Mutations in a minibinder against 3-demethoxyubiquinol 3-hydroxylase

The binder covers a mostly helical, largely hydrophobic surface of 3-demethoxyubiquinol 3-hydroxylase from unclassified Gammaproteobacteria. This surface joins an N-terminal helical stretch, where polar and acidic residues border aliphatic ones, to a nonpolar loop and helix from later in the chain. The 72-residue minibinder lays two helices across it.

Target sequence: MRMFDLQDKIVLAVEKSLETILSPNESNRPYPAENIADISLDKNRLKKSRSLMRVNHAGEIAAQALYNGQAVFARSEETIAHLEKSAEEEKDHLAWCAKRIAELEGKKSILDPFWYLGSFTLGLVVGLTNDQFSLGFIAETEEQVGKHIKDHINKMPKNDLKSQAILKQMAEDEAEHGSHAKKMGGVKMPHLLTKLMSIGGEILRKVAYRI

Starting binder sequence: DEEMSEEEREEKIKELRKEYEKALFELIKRAIEYYKVVIFSGDPKDRKDSFKKLVKAAREFIKVYRLLRRVQ

Co-folded model of the target and the binder:
Amino acid sequence: MRMFDLQDKIVLAVEKSLETILSPNESNRPYPAENIADISLDKNRLKKSRSLMRVNHAGEIAAQALYNGQAVFARSEETIAHLEKSAEEEKDHLAWCAKRIAELEGKKSILDPFWYLGSFTLGLVVGLTNDQFSLGFIAETEEQVGKHIKDHINKMPKNDLKSQAILKQMAEDEAEHGSHAKKMGGVKMPHLLTKLMSIGGEILRKVAYRI
Amino acid sequence: DEEMSEEEREEKIKELRKEYEKALFELIKRAIEYYKVVIFSGDPKDRKDSFKKLVKAAREFIKVYRLLRRVQ
Repeated sequence: MRMFDLQDKIVLAVEKSLETILSPNESNRPYPAENIADISLDKNRLKKSRSLMRVNHAGEIAAQALYNGQAVFARSEETIAHLEKSAEEEKDHLAWCAKRIAELEGKKSILDPFWYLGSFTLGLVVGLTNDQFSLGFIAETEEQVGKHIKDHINKMPKNDLKSQAILKQMAEDEAEHGSHAKKMGGVKMPHLLTKLMSIGGEILRKVAYRI
Repeated sequence: DEEMSEEEREEKIKELRKEYEKALFELIKRAIEYYKVVIFSGDPKDRKDSFKKLVKAAREFIKVYRLLRRVQ
């Protein structure tokens, strides 16, 4: 009985993994840039927009993987529901980033499956502990992601209004996710762990910026 | 469709559980191989080939699970 339930969760996680990595994501919410002016970007600004959107797309791949990995061992129905809601909203972010990359004639990171597998494994390990640690990990992840999205808004070419709108909406969503995880009883992460998470995120961002 | 005897159903479940475990092990193996190729190989062809094998293993694992679920 208990073994069968774990088998079901593992298969669901693998199915979601294939969907995230291989399938075009459909967003539930409208594309934030749909009715925003498409201002022509010079060569340097276009290259920067492409790179920043690739980084944010890779970050959303990693975030989706973390939630899917944590869900395998999540225990309470409340934690599972939060992970599912968060993963659903991350589908929107992933789809928006992918659409903008296509509009800019850029490319996704060639290492998206690598980012997924590493983050999924980390999510599994975190989920094995307990739901309060898992929720605290989510809150820390979303705080760090939110800071980097805001940094990317500042670095994004000012006349790339479409990309700006997408990142602004993503930042608002991440702040809401983090606040909710803390309210559900997520524990504060140890300083060493938050530092290691920051280093891992920096590696992803530096590599995905280029490839 | 045709009913299975309880004994036939139990035996089929045992067989498919073994196949499930085998497919899961193969999936894990291919994930590890993909990671090794990405880290240690500079050849884009190796990366793409190992990823294709990983996807194939993932799809086979899901197929075995679906067969197991039908019998249960």

All structures, and all effects of mutations on binding, are computed rather than measured. Every mutation is in the binder, and each mutant is built on and compared with the best design so far, called the template.

Y34L/V38L alters helix 1, where Y34 lies against target P113, F114 and L117, and V38 against target F114. The modelled interface deteriorates sharply. The mutant cannot be placed reliably on the target. Leucine may be a poor substitute for the broad tyrosine ring, or may crowd position 38.

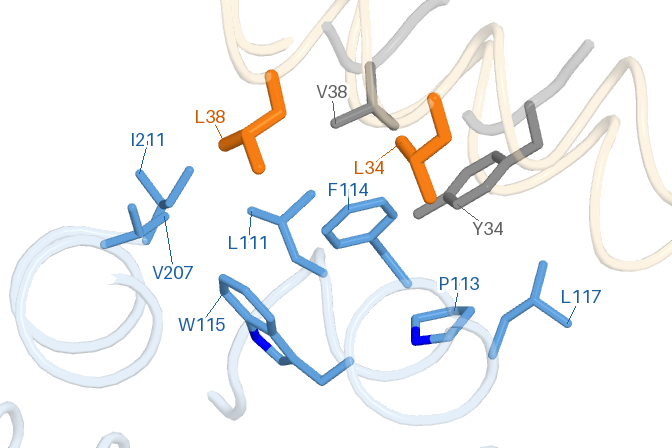
Y34L/V38L near target P113, F114 and L117, with old side chains in gray, new ones in orange and target residues in blue. Here and below, any dashes link polar atoms that lie close in one sampled model; some don't hold up in repeat predictions, and the text doesn't count them.

In helix 2, A58K/F61L replaces an alanine that meets target L18 and a phenylalanine that spans target I10, V11 and V14. The pair is predicted to diminish binding greatly, and no dependable binding mode emerges. A long, charged lysine probably fits badly against the target leucine, although losing the aromatic ring could also contribute.

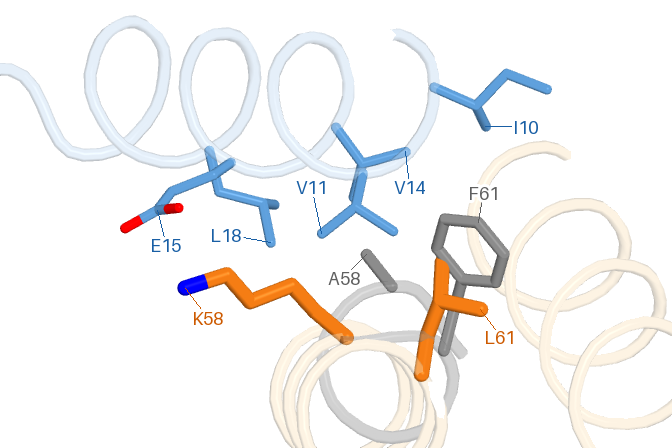
A58K/F61L with target I10, V11, V14, E15 and L18.

L27D/L68F changes a helix 1 leucine resting on target V14 and a helix 2 leucine with no stable target contact. It is expected to hurt severely. The binder's placement becomes uncertain, plausibly because burying a carboxylate against valine is costly, but L68F is not tested alone.

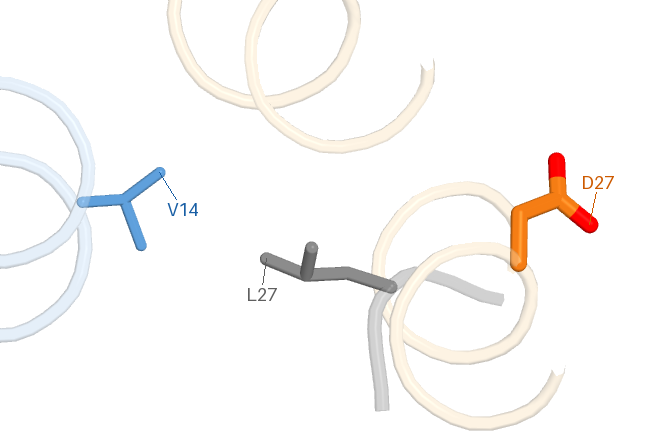
L27D beside target V14, overlaid on the template's pose.

Y35Q replaces a helix 1 tyrosine that touches target F114, L117 and G118. The modelled interface improves, and this mutant becomes the template. Q35 still meets target F114 and L117 but no longer reaches G118. The slimmer, flexible side chain may settle more easily here, though the contacts alone do not explain the gain.

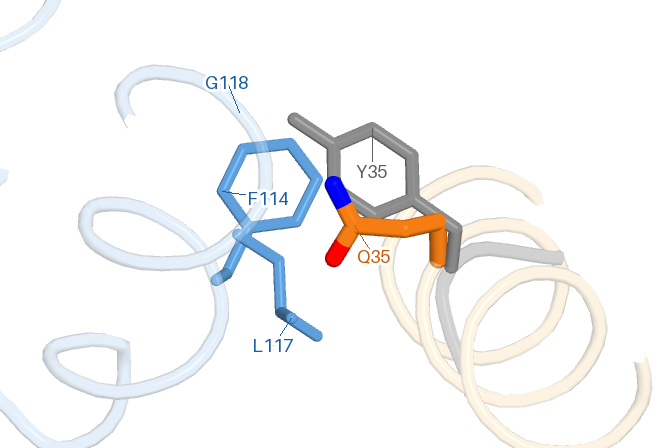
Y35Q with target F114, L117 and G118.

R47K/F61M alters helix 2, where R47 leans on target I110 and F61 covers target I10, V11 and V14. Predicted binding is essentially unchanged, so the template stays. K47 has no lasting contact, M61 retains target V11 and V14, and binder Q72 now meets target F4. Flexible, nonpolar methionine seems an adequate stand-in for the ring, and the new contact may offset the losses.

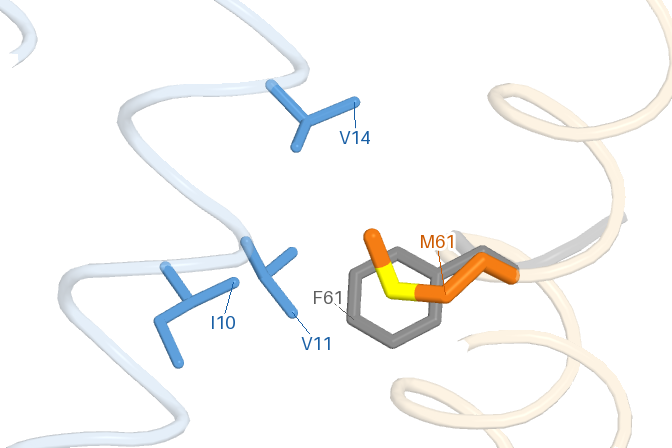
F61M against target I10, V11 and V14.

A31L enlarges a helix 1 alanine that only grazes target L117. Binding is predicted to diminish steeply, with no trustworthy arrangement of the complex. The likely reason is that this position has too little room for leucine.

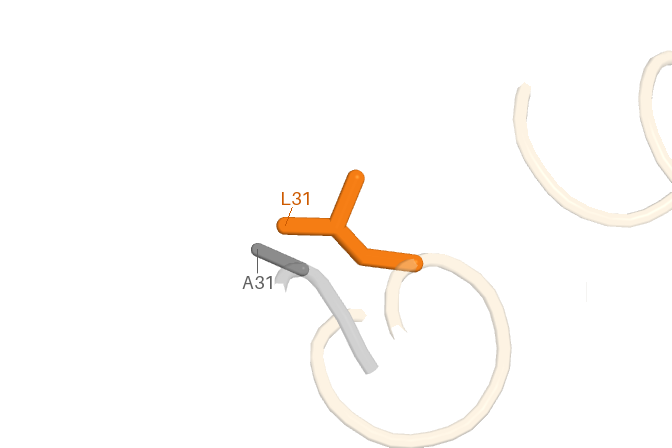
A31L, with no target residue near enough to be drawn.

I62W puts tryptophan in place of a helix 2 isoleucine seated against target V14 and E15. The modelled interface deteriorates greatly. New contacts cannot be assigned with confidence, but the bulky indole probably keeps the helices from closing together.

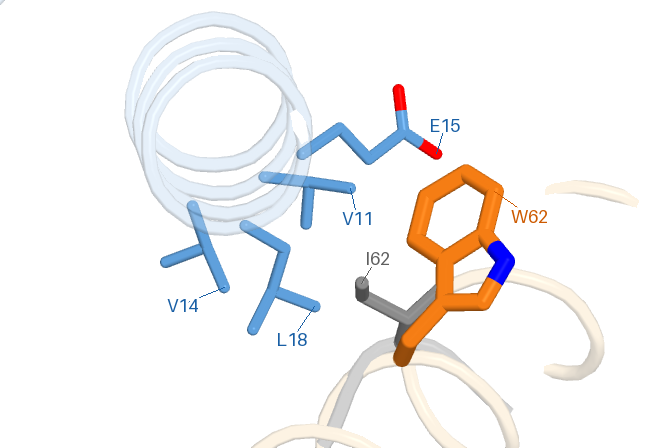
I62W overlaid on the template's pose, with target V11, V14, E15 and L18.

V38A/I39V shortens neighbouring helix 1 residues that both contact target F114. Together the mutations are expected to hurt badly. A38 merely brushes target L111, and V39 hardly reaches target F114. This suggests that the target ring needs substantial nonpolar cover, although the share of each position is unresolved.

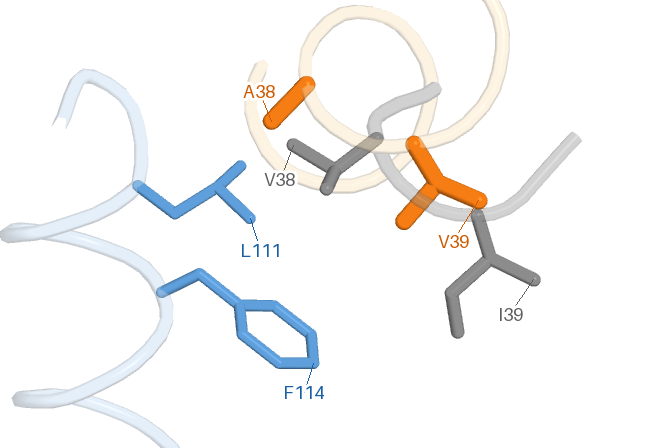
V38A/I39V with target L111 and F114.

Y20Q/R59Y changes a helix 1 tyrosine lying on target Q7 and a helix 2 arginine that skims target L18 and L22. Modelled binding holds about level, and neither mutation is kept. Q20 scarcely meets target Q7, while Y59 rests on target L18. A loss and a gain may cancel, or both may matter little.

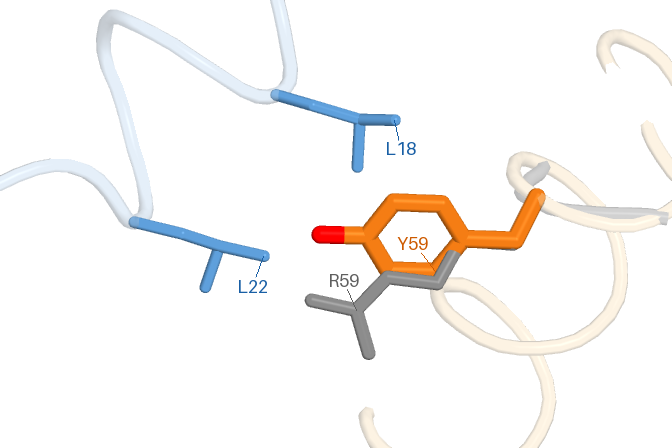
R59Y near target L18 and L22.

Y34R/I39Q replaces the tyrosine over target P113, F114 and L117 and the isoleucine beside target F114. The mutations are predicted to diminish binding drastically, leaving the binder without a well-defined position. Charged and polar groups are presumably ill suited to these sites, where the nonpolar target side chains cannot replace the water they would shed.

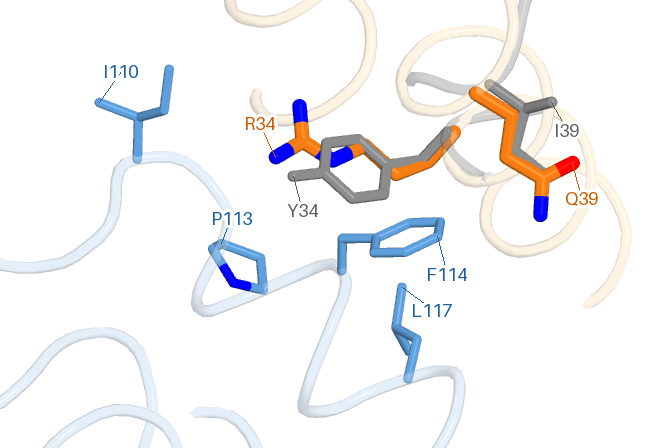
Y34R/I39Q overlaid on the template's pose, with target I110, P113, F114 and L117.

In helix 1, R17N/Y20F changes an arginine with no persistent target contact and the tyrosine on target Q7. The pair is predicted to boost binding and joins Y35Q in the template. N17 forms a hydrogen bond with target Q7, while F20 contacts both Q7 and V11 of the target. Either the pairing of amides or the added nonpolar contact could be responsible.

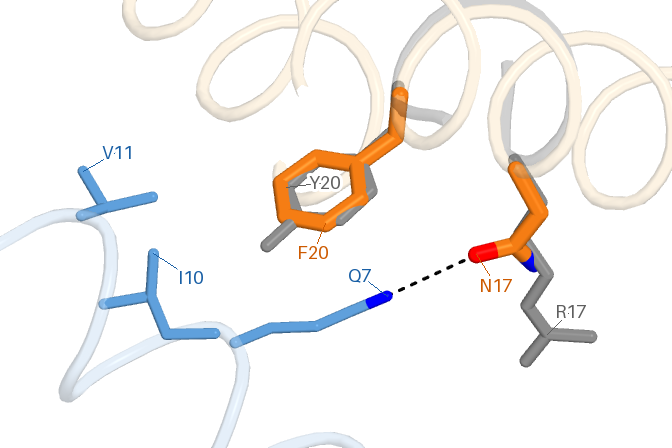
R17N/Y20F with target Q7, I10 and V11.

F25M/A58G alters a helix 1 phenylalanine that does not steadily engage the target and the alanine facing target L18. The modelled interface deteriorates. M25 also stays off the target, and G58 only grazes target V14 and L18. Glycine removes a packing methyl group and may loosen the helix, while F25M could affect the binder's own fold.

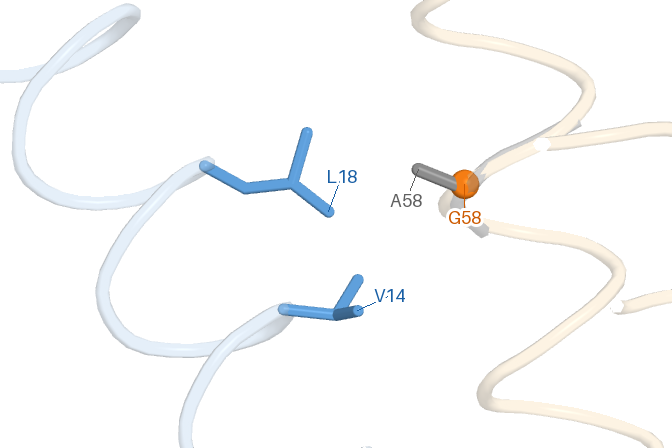
A58G beside target V14 and L18.

K48F/R59F places phenylalanines in helix 2, replacing a lysine without stable target contact and the arginine at the fringe of target L18 and L22. This combination is expected to hurt. F48 finds no partner on the target, whereas F59 lies against target L18. The contacts do not account for the decline, though an exposed ring at position 48 may be unfavorable.

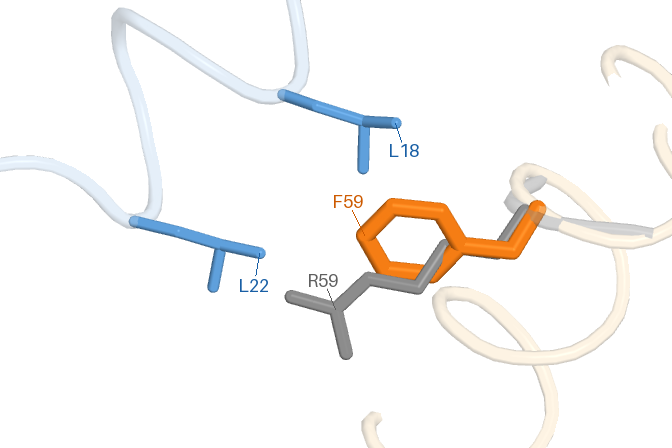
R59F near target L18 and L22.

F20Y restores the hydroxyl to the ring that touches target Q7 and V11. Predicted binding stays about the same, and the template retains F20. Y20 gives up target V11 but lies on target Q7 and hydrogen bonds to its backbone, while binder L24 picks up target I10. Since either ring serves, the earlier gain from R17N/Y20F probably owes more to N17.

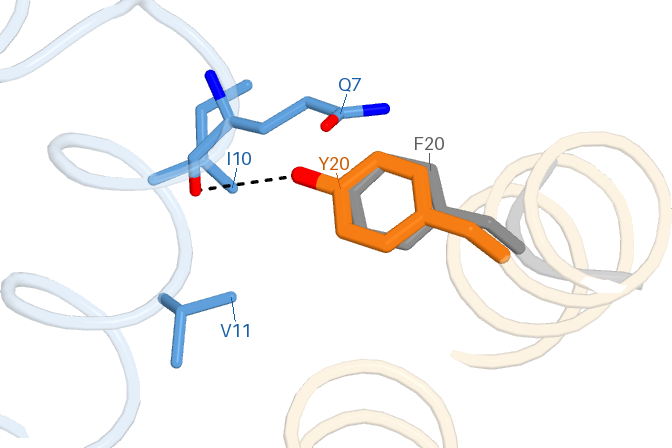
F20Y with target Q7, I10 and V11.

I39L moves the branch point of a side chain that contacts target F114. The modelled interface is comparable, and I39 is kept. L39 meets the same target ring, suggesting that nonpolar bulk matters more here than exact shape.

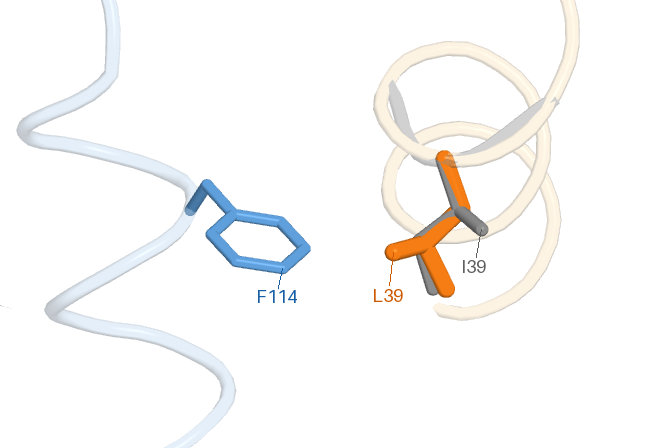
I39L against target F114.

A31T replaces the alanine that, in the current template, sits against target L117. It is predicted to diminish binding. T31 preserves that contact, but binder V38 loses its contact with target L111. The branched, polar threonine may nudge helix 1 out of place, consistent with the larger penalty for leucine at this position.

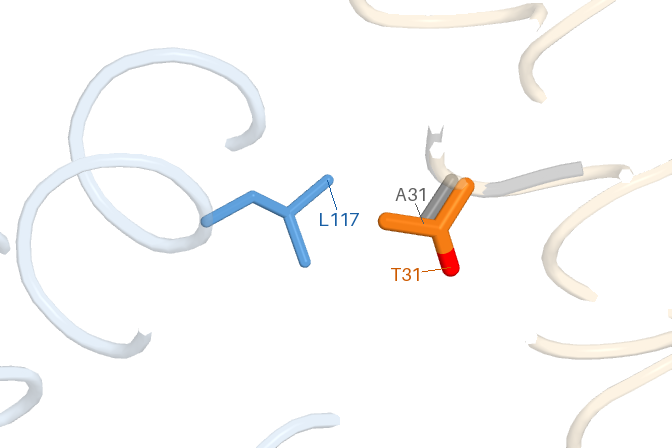
A31T beside target L117.

R47T/L68I changes the helix 2 arginine on target I110 and a leucine that lightly brushes target Q7. The modelled interface deteriorates. T47 makes no lasting target contact, and I68 remains marginal to target Q7. R47K/F61M also lost target I110 without a net penalty, so that loss is an incomplete explanation. The beta-branched replacements may also destabilize helix 2.

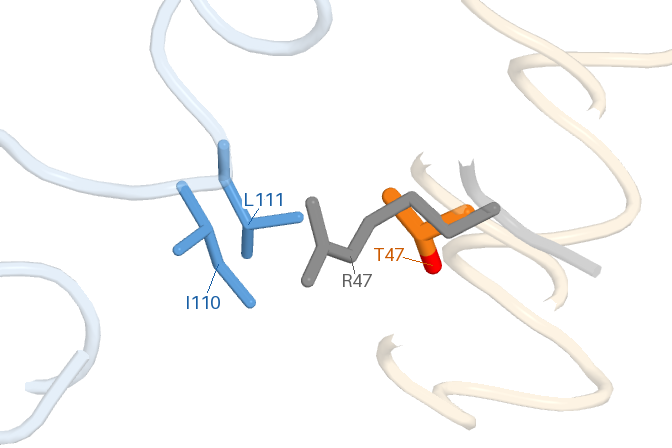
R47T near target I110 and L111.

The best design overall is R17N/Y20F/Y35Q, which has a confidently modelled interface and is predicted to bind far better than the starting binder.

Final binder sequence: DEEMSEEEREEKIKELNKEFEKALFELIKRAIEYQKVVIFSGDPKDRKDSFKKLVKAAREFIKVYRLLRRVQ

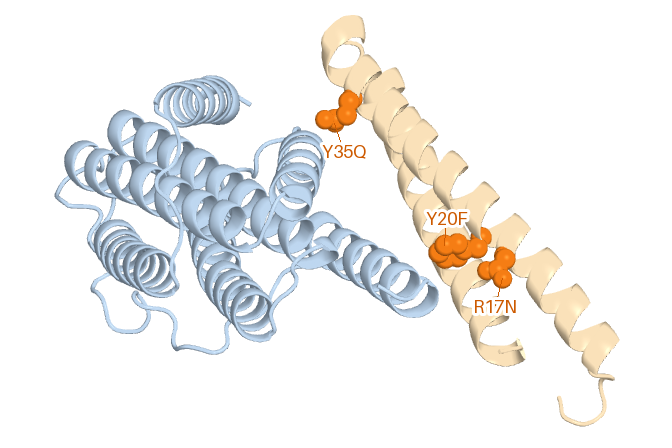
The final complex, with the target in pale blue, the binder in pale orange and the R17N/Y20F/Y35Q side chains as orange spheres.

The predictions favor a closely fitted nonpolar core with polar partners at its edge. Along the target's N-terminal helix, binder L27, F51, V55, A58, F61 and I62 cover the aliphatic residues from I10 to L22, and methionine appears tolerable at position 61. Target Q7 is best served by the hydrogen-bonding N17 with either phenylalanine or tyrosine at position 20. Binder Y65 hydrogen bonds to target D8, and binder R66 and R69 form salt bridges with target E15 and D8, respectively, although no mutant tests these positions, or F51 and V55.

Around target F114 and L117, the predictions favor an aromatic Y34, glutamine over tyrosine at position 35, valine at 38, and isoleucine or leucine at 39. They argue against enlarging A31 or placing tryptophan at 62. On the less direct evidence of paired mutations, they also disfavor charge at positions 27, 34 and 58, glycine at 58, and trimming 38 and 39 together.